# Fitting a minibinder to the helical face of FliT

This site on the flagellar protein FliT from Microvirga poses a mixed chemical problem. Its helices display leucine, isoleucine, methionine and tyrosine among glutamines and glutamates, with an arginine in a nearby loop and a tryptophan on a short strand. A binder has to cover the oily parts without stranding the polar groups away from water.

The target sequence: MTETTFENAVDEMLGRLDPIMLVIQQGGGEAALYSLQQQLIELMGLIERNPGIEAATGDLYAAAEALVIDRAASLQPMARKLRLLVEAHQRFRNQLSAARPLKPGHKGVWLHGNLRFAA

The starting design, a minibinder of 67 residues: MEGLNEMQGSPLAKAFIRRLVRVIKSGGSEEEAKKLYELAIKSLAIDLKDPEEAEKFVDKVVEEAKQ

All structures and outcomes here are computed, and none has been checked by experiment. Each step makes substitutions in the running best, which at first is the starting design. Residues belong to the binder unless marked as the target's.

## Step 1: E55R

E55, in helix 3, has no lasting contact with the target. Is the E55R variant predicted to retain less affinity than the running best?

No, it retains about the same, and the running best stays. R55 finds no steady partner either, which probably explains why reversing the charge matters so little.

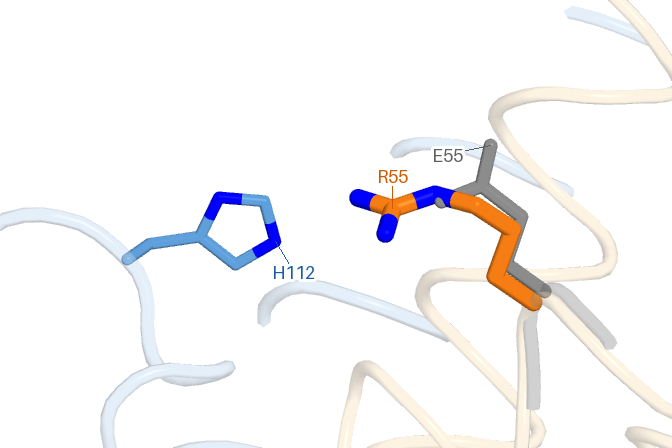
E55R near target H112, with the old side chain in gray, the new one in orange and the target in blue. The close-ups each come from a single predicted structure, whose polar contacts are dashed; some don't hold up in repeat predictions, and the text doesn't count them.

## Step 2: P11R/R22H

In helix 1, P11 rests against target E54, and R22 forms a salt bridge with target E65. Is P11R/R22H a stronger or weaker predicted binder than the running best?

Far weaker, and it is dropped. The variant cannot be placed reliably on the target. Histidine is shorter than arginine and mostly neutral, so it may lose the salt bridge, while removing proline may loosen the start of the helix. Either could be responsible.

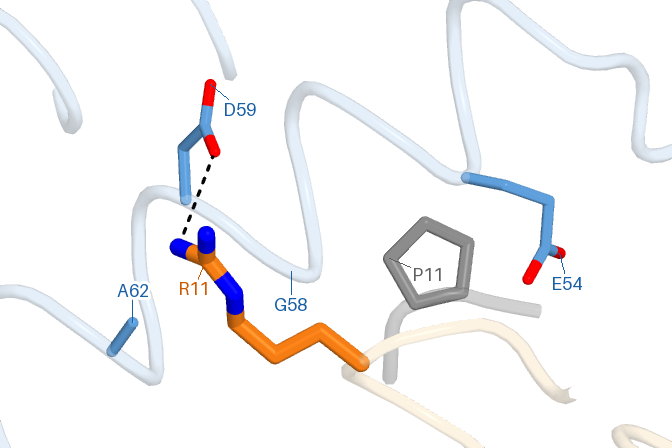
P11R with target E54, G58, D59 and A62.

## Step 3: R22K/S43G

R22 pairs with target E65, and S43, in helix 2, touches target I41. Does R22K/S43G retain, exceed or fall short of the predicted binding of the running best?

It falls far short and is discarded, with no dependable bound arrangement to inspect. Lysine keeps the charge but has less reach than arginine, and glycine removes a side chain and tends to destabilize helices. These possible costs cannot be separated here.

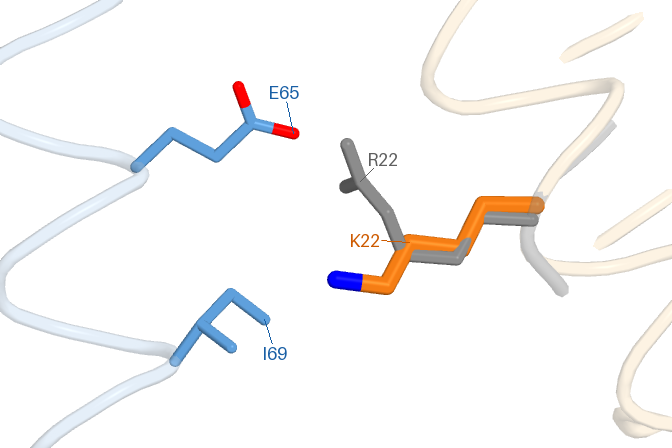
R22K with target E65 and I69.

## Step 4: F16W

F16, in helix 1, nestles among target Q37, I41 and Y61. Is the F16W variant expected to retain less affinity than the running best?

Yes, much less, so phenylalanine stays. This substitution alone leaves the binder's placement uncertain. Tryptophan is also aromatic, but its larger ring system probably does not fit the space that phenylalanine occupies.

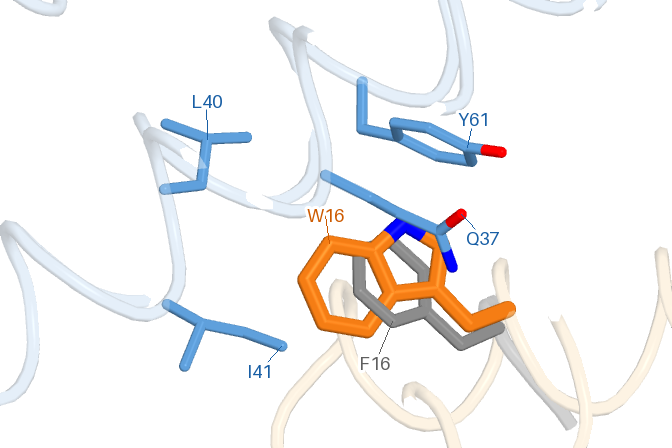
F16W with target Q37, L40, I41 and Y61.

## Step 5: I46L/K49G

I46, in helix 2, lies against target M44, while K49, in the following loop, has no steady target partner. Is I46L/K49G modelled as a stronger or weaker binder than the running best?

Stronger, and it becomes the running best. L46 reaches target I41 as well as M44, and G49 makes no lasting contact. The binder shifts: P11 leaves target E54, S10 and P11 meet target W110, and D47 forms a backbone-to-backbone hydrogen bond with that tryptophan.

Leucine's branching may suit the nonpolar surface, and glycine may let the loop turn more easily beside the target's strand. The credit belongs to the pair.

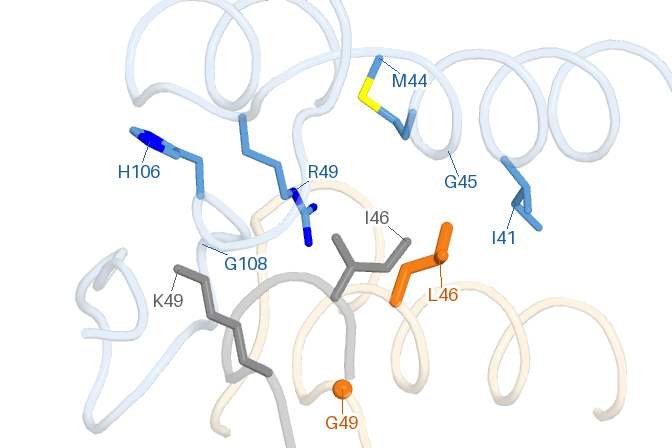
I46L/K49G with target I41, M44, G45, R49, H106 and G108.

## Step 6: F16I/E32Q

F16 contacts target Q37, I41 and Y61, and E32, in helix 2, sits near the like charge of target E30. Does F16I/E32Q match, exceed or fall short of the running best in computed binding?

It falls short and is set aside. Q32 hydrogen bonds to target E30, and P11 regains target E54, but I16 touches only target Q37. Losing the ring's contact with target I41 and Y61 plausibly outweighs any relief of charge repulsion, although neither substitution is tested alone.

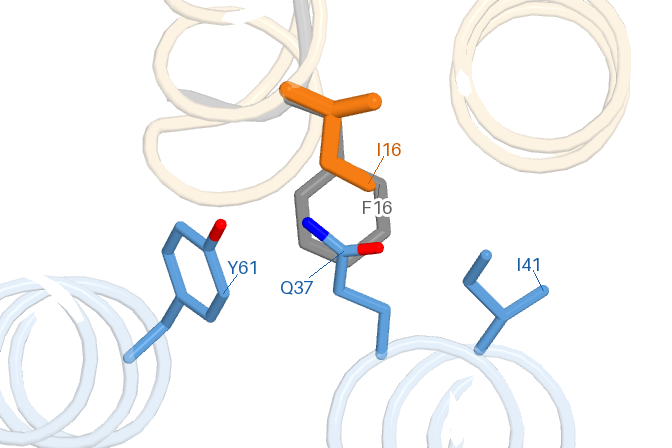
F16I with target Q37, I41 and Y61.

## Step 7: A15L

A15, in helix 1, sets its methyl group against target Y61. Does the A15L variant retain less predicted affinity than the running best?

Yes, far less, and alanine stays. L15 touches target Q37 as well as Y61, but the binder sits differently. The likely explanation is that the helices approach too closely here for leucine, whose bulk pushes the binder into a poorer arrangement.

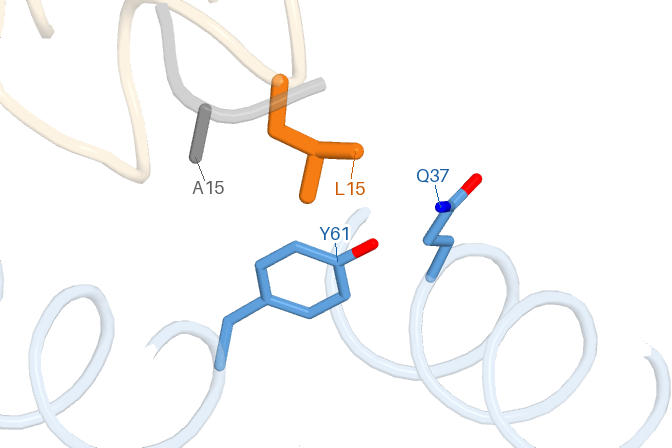
A15L with target Q37 and Y61.

## Step 8: S43I

S43 presents a small polar side chain to target I41. Is the S43I variant predicted to be a stronger or weaker binder than the running best?

Stronger, and S43I joins I46L/K49G in the running best. I43 keeps the contact with target I41 and extends to target M44. Because this substitution comes alone, the gain is its own. It probably arises from replacing a hydroxyl, which is costly to bury, with hydrocarbon that covers more of the oily patch.

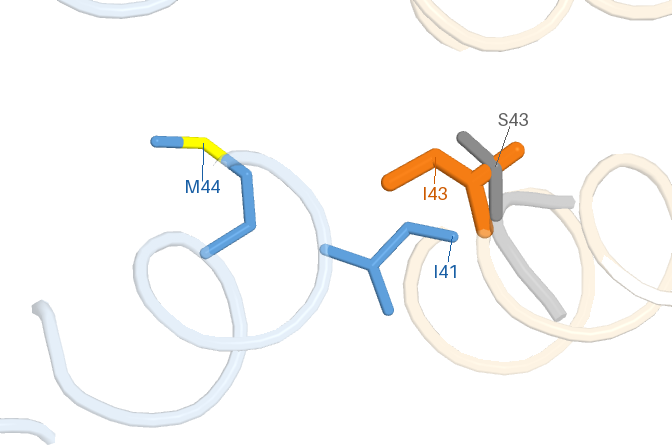
S43I with target I41 and M44.

## Step 9: F16Y/D47Y

F16 sits among target Q37, I41 and Y61. D47, in helix 2, forms a salt bridge with target R49 and lies against target W110, bonding to its backbone. Is F16Y/D47Y expected to retain, exceed or fall short of the binding of the running best?

It falls far short and is dropped. No trustworthy complex emerges. Y16 may force a hydroxyl into a snug space, while Y47 gives up the charge that pairs with target R49. The loss could come from either or both.

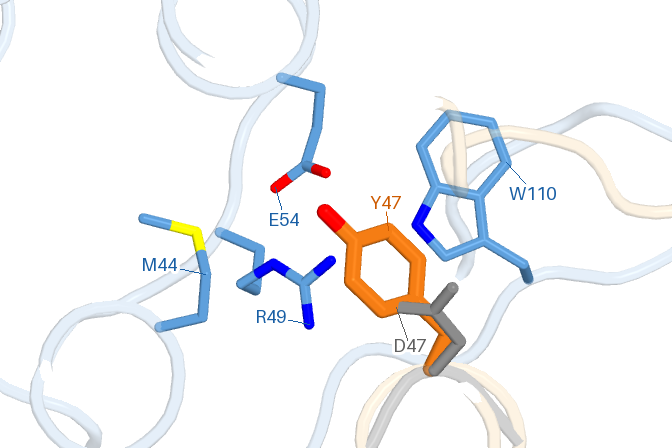
D47Y overlaid on the earlier design's pose, with target M44, R49, E54 and W110.

## Step 10: G3L/E55K

Neither G3, in the opening loop, nor E55, in helix 3, touches the target consistently. Does G3L/E55K retain less computed affinity than the running best?

No, about the same, and neither substitution is kept. L3 and K55 also lack steady partners, so the added hydrocarbon and positive charge seem to have nothing to act on.

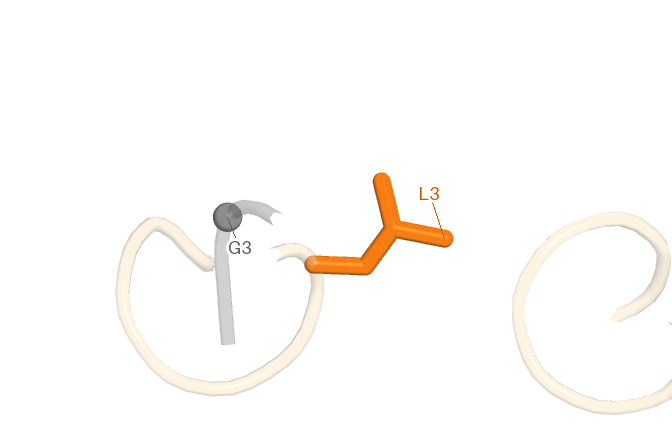
G3L, with no target residue near enough to be drawn.

## Step 11: M7L

M7 lies in the opening loop without a regular target contact. Is the M7L variant a stronger or weaker predicted binder than the running best?

Neither, it is about on par, and methionine stays. L7 is just as unengaged, which is probably why exchanging one nonpolar side chain for another has little effect.

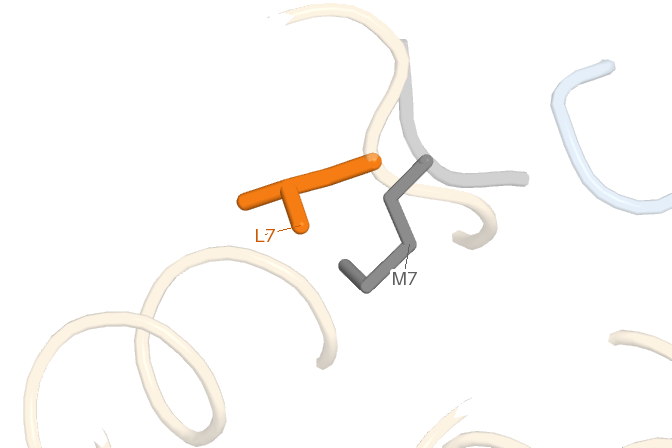
M7L, with no target residue within drawing distance.

## Step 12: L46D

In the running best, L46 covers target M44 and G45. Does the L46D variant retain, exceed or fall short of that design's modelled binding?

It falls far short, so leucine stays. The variant has no reliable position on the target. Methionine and glycine offer no countercharge, and aspartate would likely pay heavily to shed its water there while also giving up leucine's nonpolar packing.

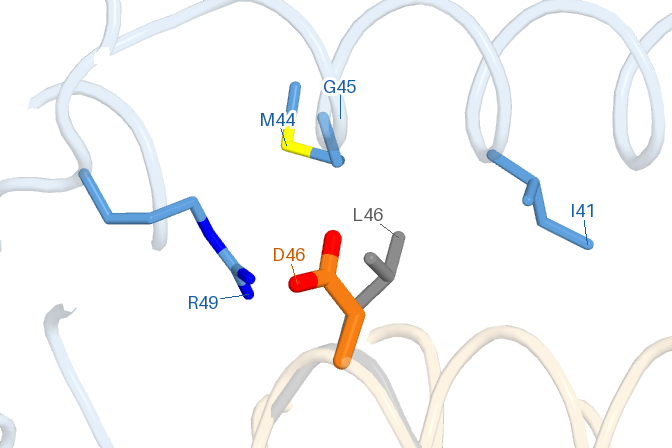
L46D overlaid on the earlier design's pose, with target I41, M44, G45 and R49.

## Step 13: L12F/L46I

L12, in helix 1, fits against target L40, T57 and Y61, and L46 lies over target M44 and G45. Is L12F/L46I predicted to retain less affinity than the running best?

Yes, much less, and both leucines stay. F12 holds on only to target T57, and I46 only to target M44. Both replacements are hydrophobic, so shape is the likely problem: a rigid ring at position 12 and branching next to the backbone at position 46. Their shares of the loss are unknown.

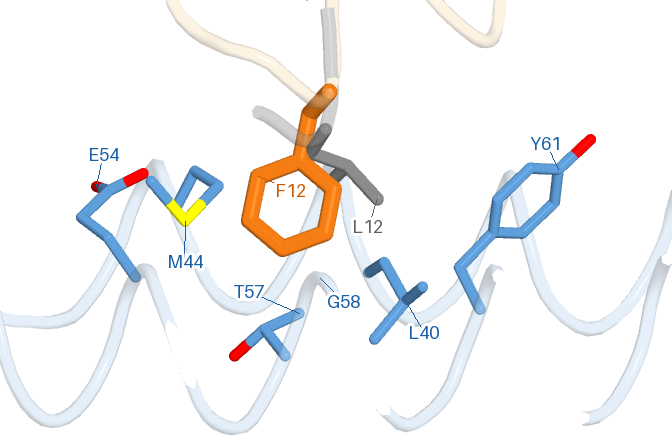
L12F with target L40, M44, E54, T57, G58 and Y61.

## Step 14: S10L/K42R

S10, just before helix 1, touches target W110, and K42, in helix 2, leans on target I41. Is S10L/K42R computed to bind more strongly or more weakly than the running best?

Neither, it is roughly level, and the running best is unchanged. L10 meets target L115 instead, P11 moves from target W110 to E54, and R42 stays on target I41. The contacts may simply be exchanged for others of similar worth.

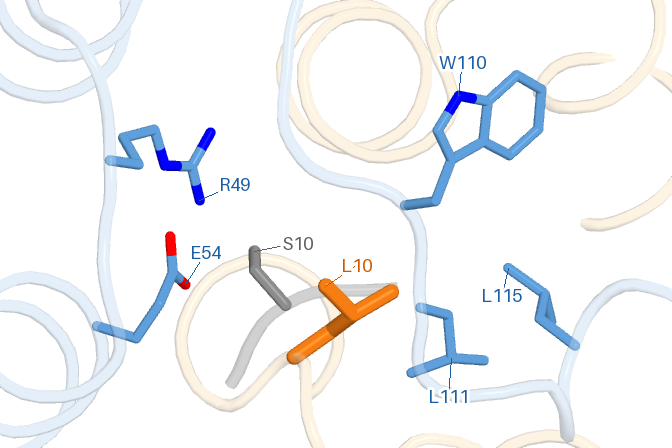
S10L with target R49, E54, W110, L111 and L115.

## Step 15: L48I

L48, at the end of helix 2, only grazes target V109 and W110. Does the L48I variant retain, exceed or fall short of the predicted binding of the running best?

It roughly retains it and is not adopted. I48 brushes the same residues just as lightly, suggesting that branching matters little at so loose a contact.

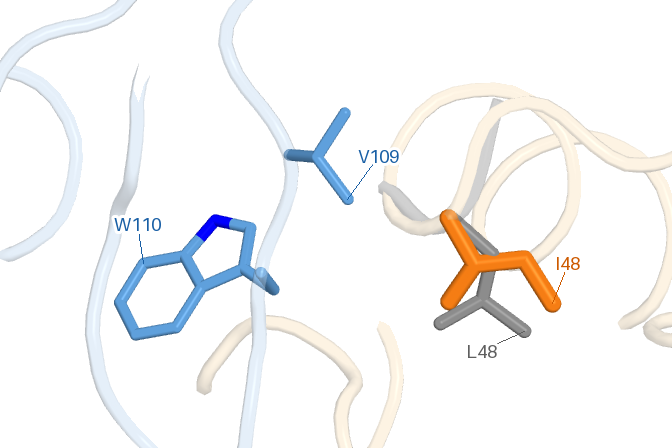
L48I with target V109 and W110.

## Step 16: R22K/L39I

R22 bridges to target E65, while L39, in helix 2, is seated against target Y34, Q37 and I41. Is R22K/L39I expected to retain less affinity than the running best?

Yes, far less, and the pair is discarded. The complex is too uncertain for contacts to explain the loss. R22K also features in the large drop at step 3, which casts suspicion on lysine's shorter reach, but it has a companion substitution each time.

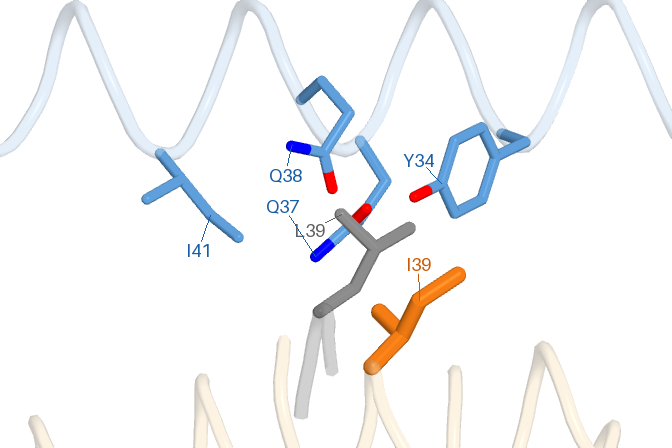
L39I with target Y34, Q37, Q38 and I41.

## Step 17: R22Q/K35R

R22 offers its positive charge to target E65, and K35, in helix 2, lies along target Y34. Is R22Q/K35R modelled as a stronger or weaker binder than the running best?

Weaker, and it is not kept. R35 still touches target Y34, but Q22 has no steady partner. Elsewhere, R19 loses target L33, S10 gains a hydrogen bond to target R49, and P11 picks up target E54. The missing salt bridge is a plausible cause, in keeping with the other variants that replace R22, though K35R may contribute.

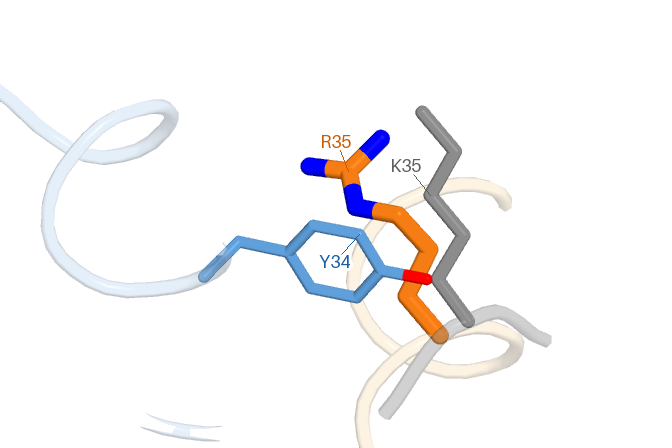
K35R with target Y34.

## Step 18: L39I

L39 contacts target Y34, Q37 and I41, and here it is replaced alone. Does the L39I variant retain, exceed or fall short of the computed binding of the running best?

It falls short, so leucine stays. I39 keeps those neighbors and adds target Q38, so the contacts do not explain the result. Isoleucine may sit less comfortably in the helix. The drop is smaller than with R22K/L39I, suggesting that R22K adds a cost in that pair.

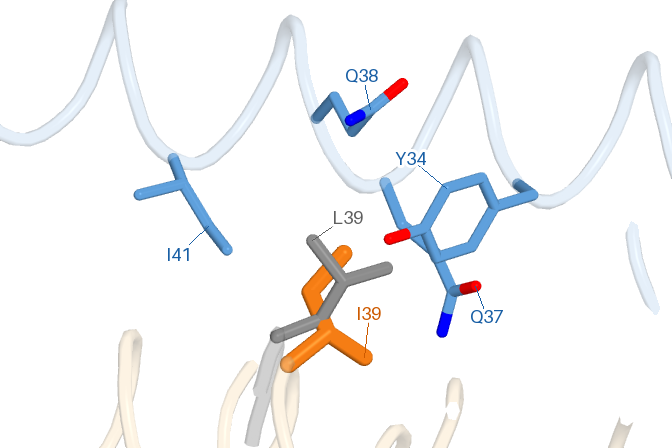
L39I among target Y34, Q37, Q38 and I41.

## The resulting design

The overall best is the design from step 8, carrying S43I/I46L/K49G. Its predicted binding is far better than that of the start, and its interface is modelled with confidence.

Its sequence: MEGLNEMQGSPLAKAFIRRLVRVIKSGGSEEEAKKLYELAIKILALDLGDPEEAEKFVDKVVEEAKQ

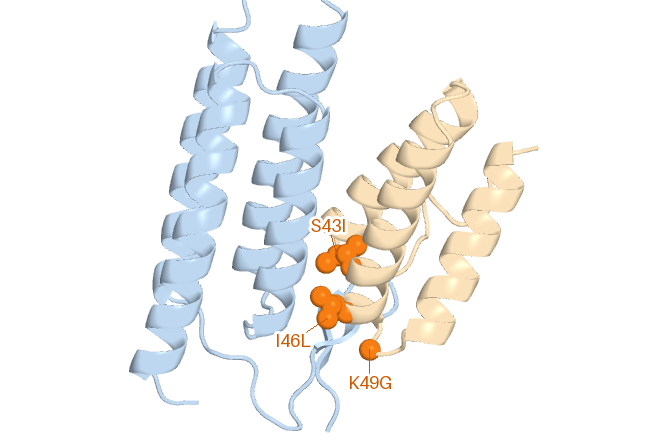
The whole final complex, with the target in pale blue, the binder in pale orange and the side chains that differ from the start as orange spheres.

## What does this target want from a binder?

The predictions favor a closely fitted nonpolar core. On helix 1, that means leucine at 12, a small alanine at 15 and phenylalanine at 16, gathered around target Y61. On helix 2, it means leucine at 39, isoleucine at 43 and leucine at 46, covering the target surface from Y34 past I41 to M44 and G45. The clearest single gain comes from replacing serine with isoleucine at 43.

Around that core, the favored design pairs opposite charges: R19 with target E30, R22 with target E65, and D47 with target R49. Every variant that replaces R22 fares worse in the predictions, although none changes it alone. S10, P11 and the backbone of D47 engage target W110, an arrangement that appears when L46 and G49 arrive together.

The predictions argue against extra bulk at 15 or 16, a negative charge at 46, and even the modest change to isoleucine at 39. Paired substitutions also cast doubt on a ring at 12 and on removing the ring at 16. The changes tried at 3, 7, 10, 42, 48 and 55 make little difference to modelled binding, which appears to depend chiefly on the size and shape of the side chains facing target I41, M44 and Y61, and on the charge pairs around them.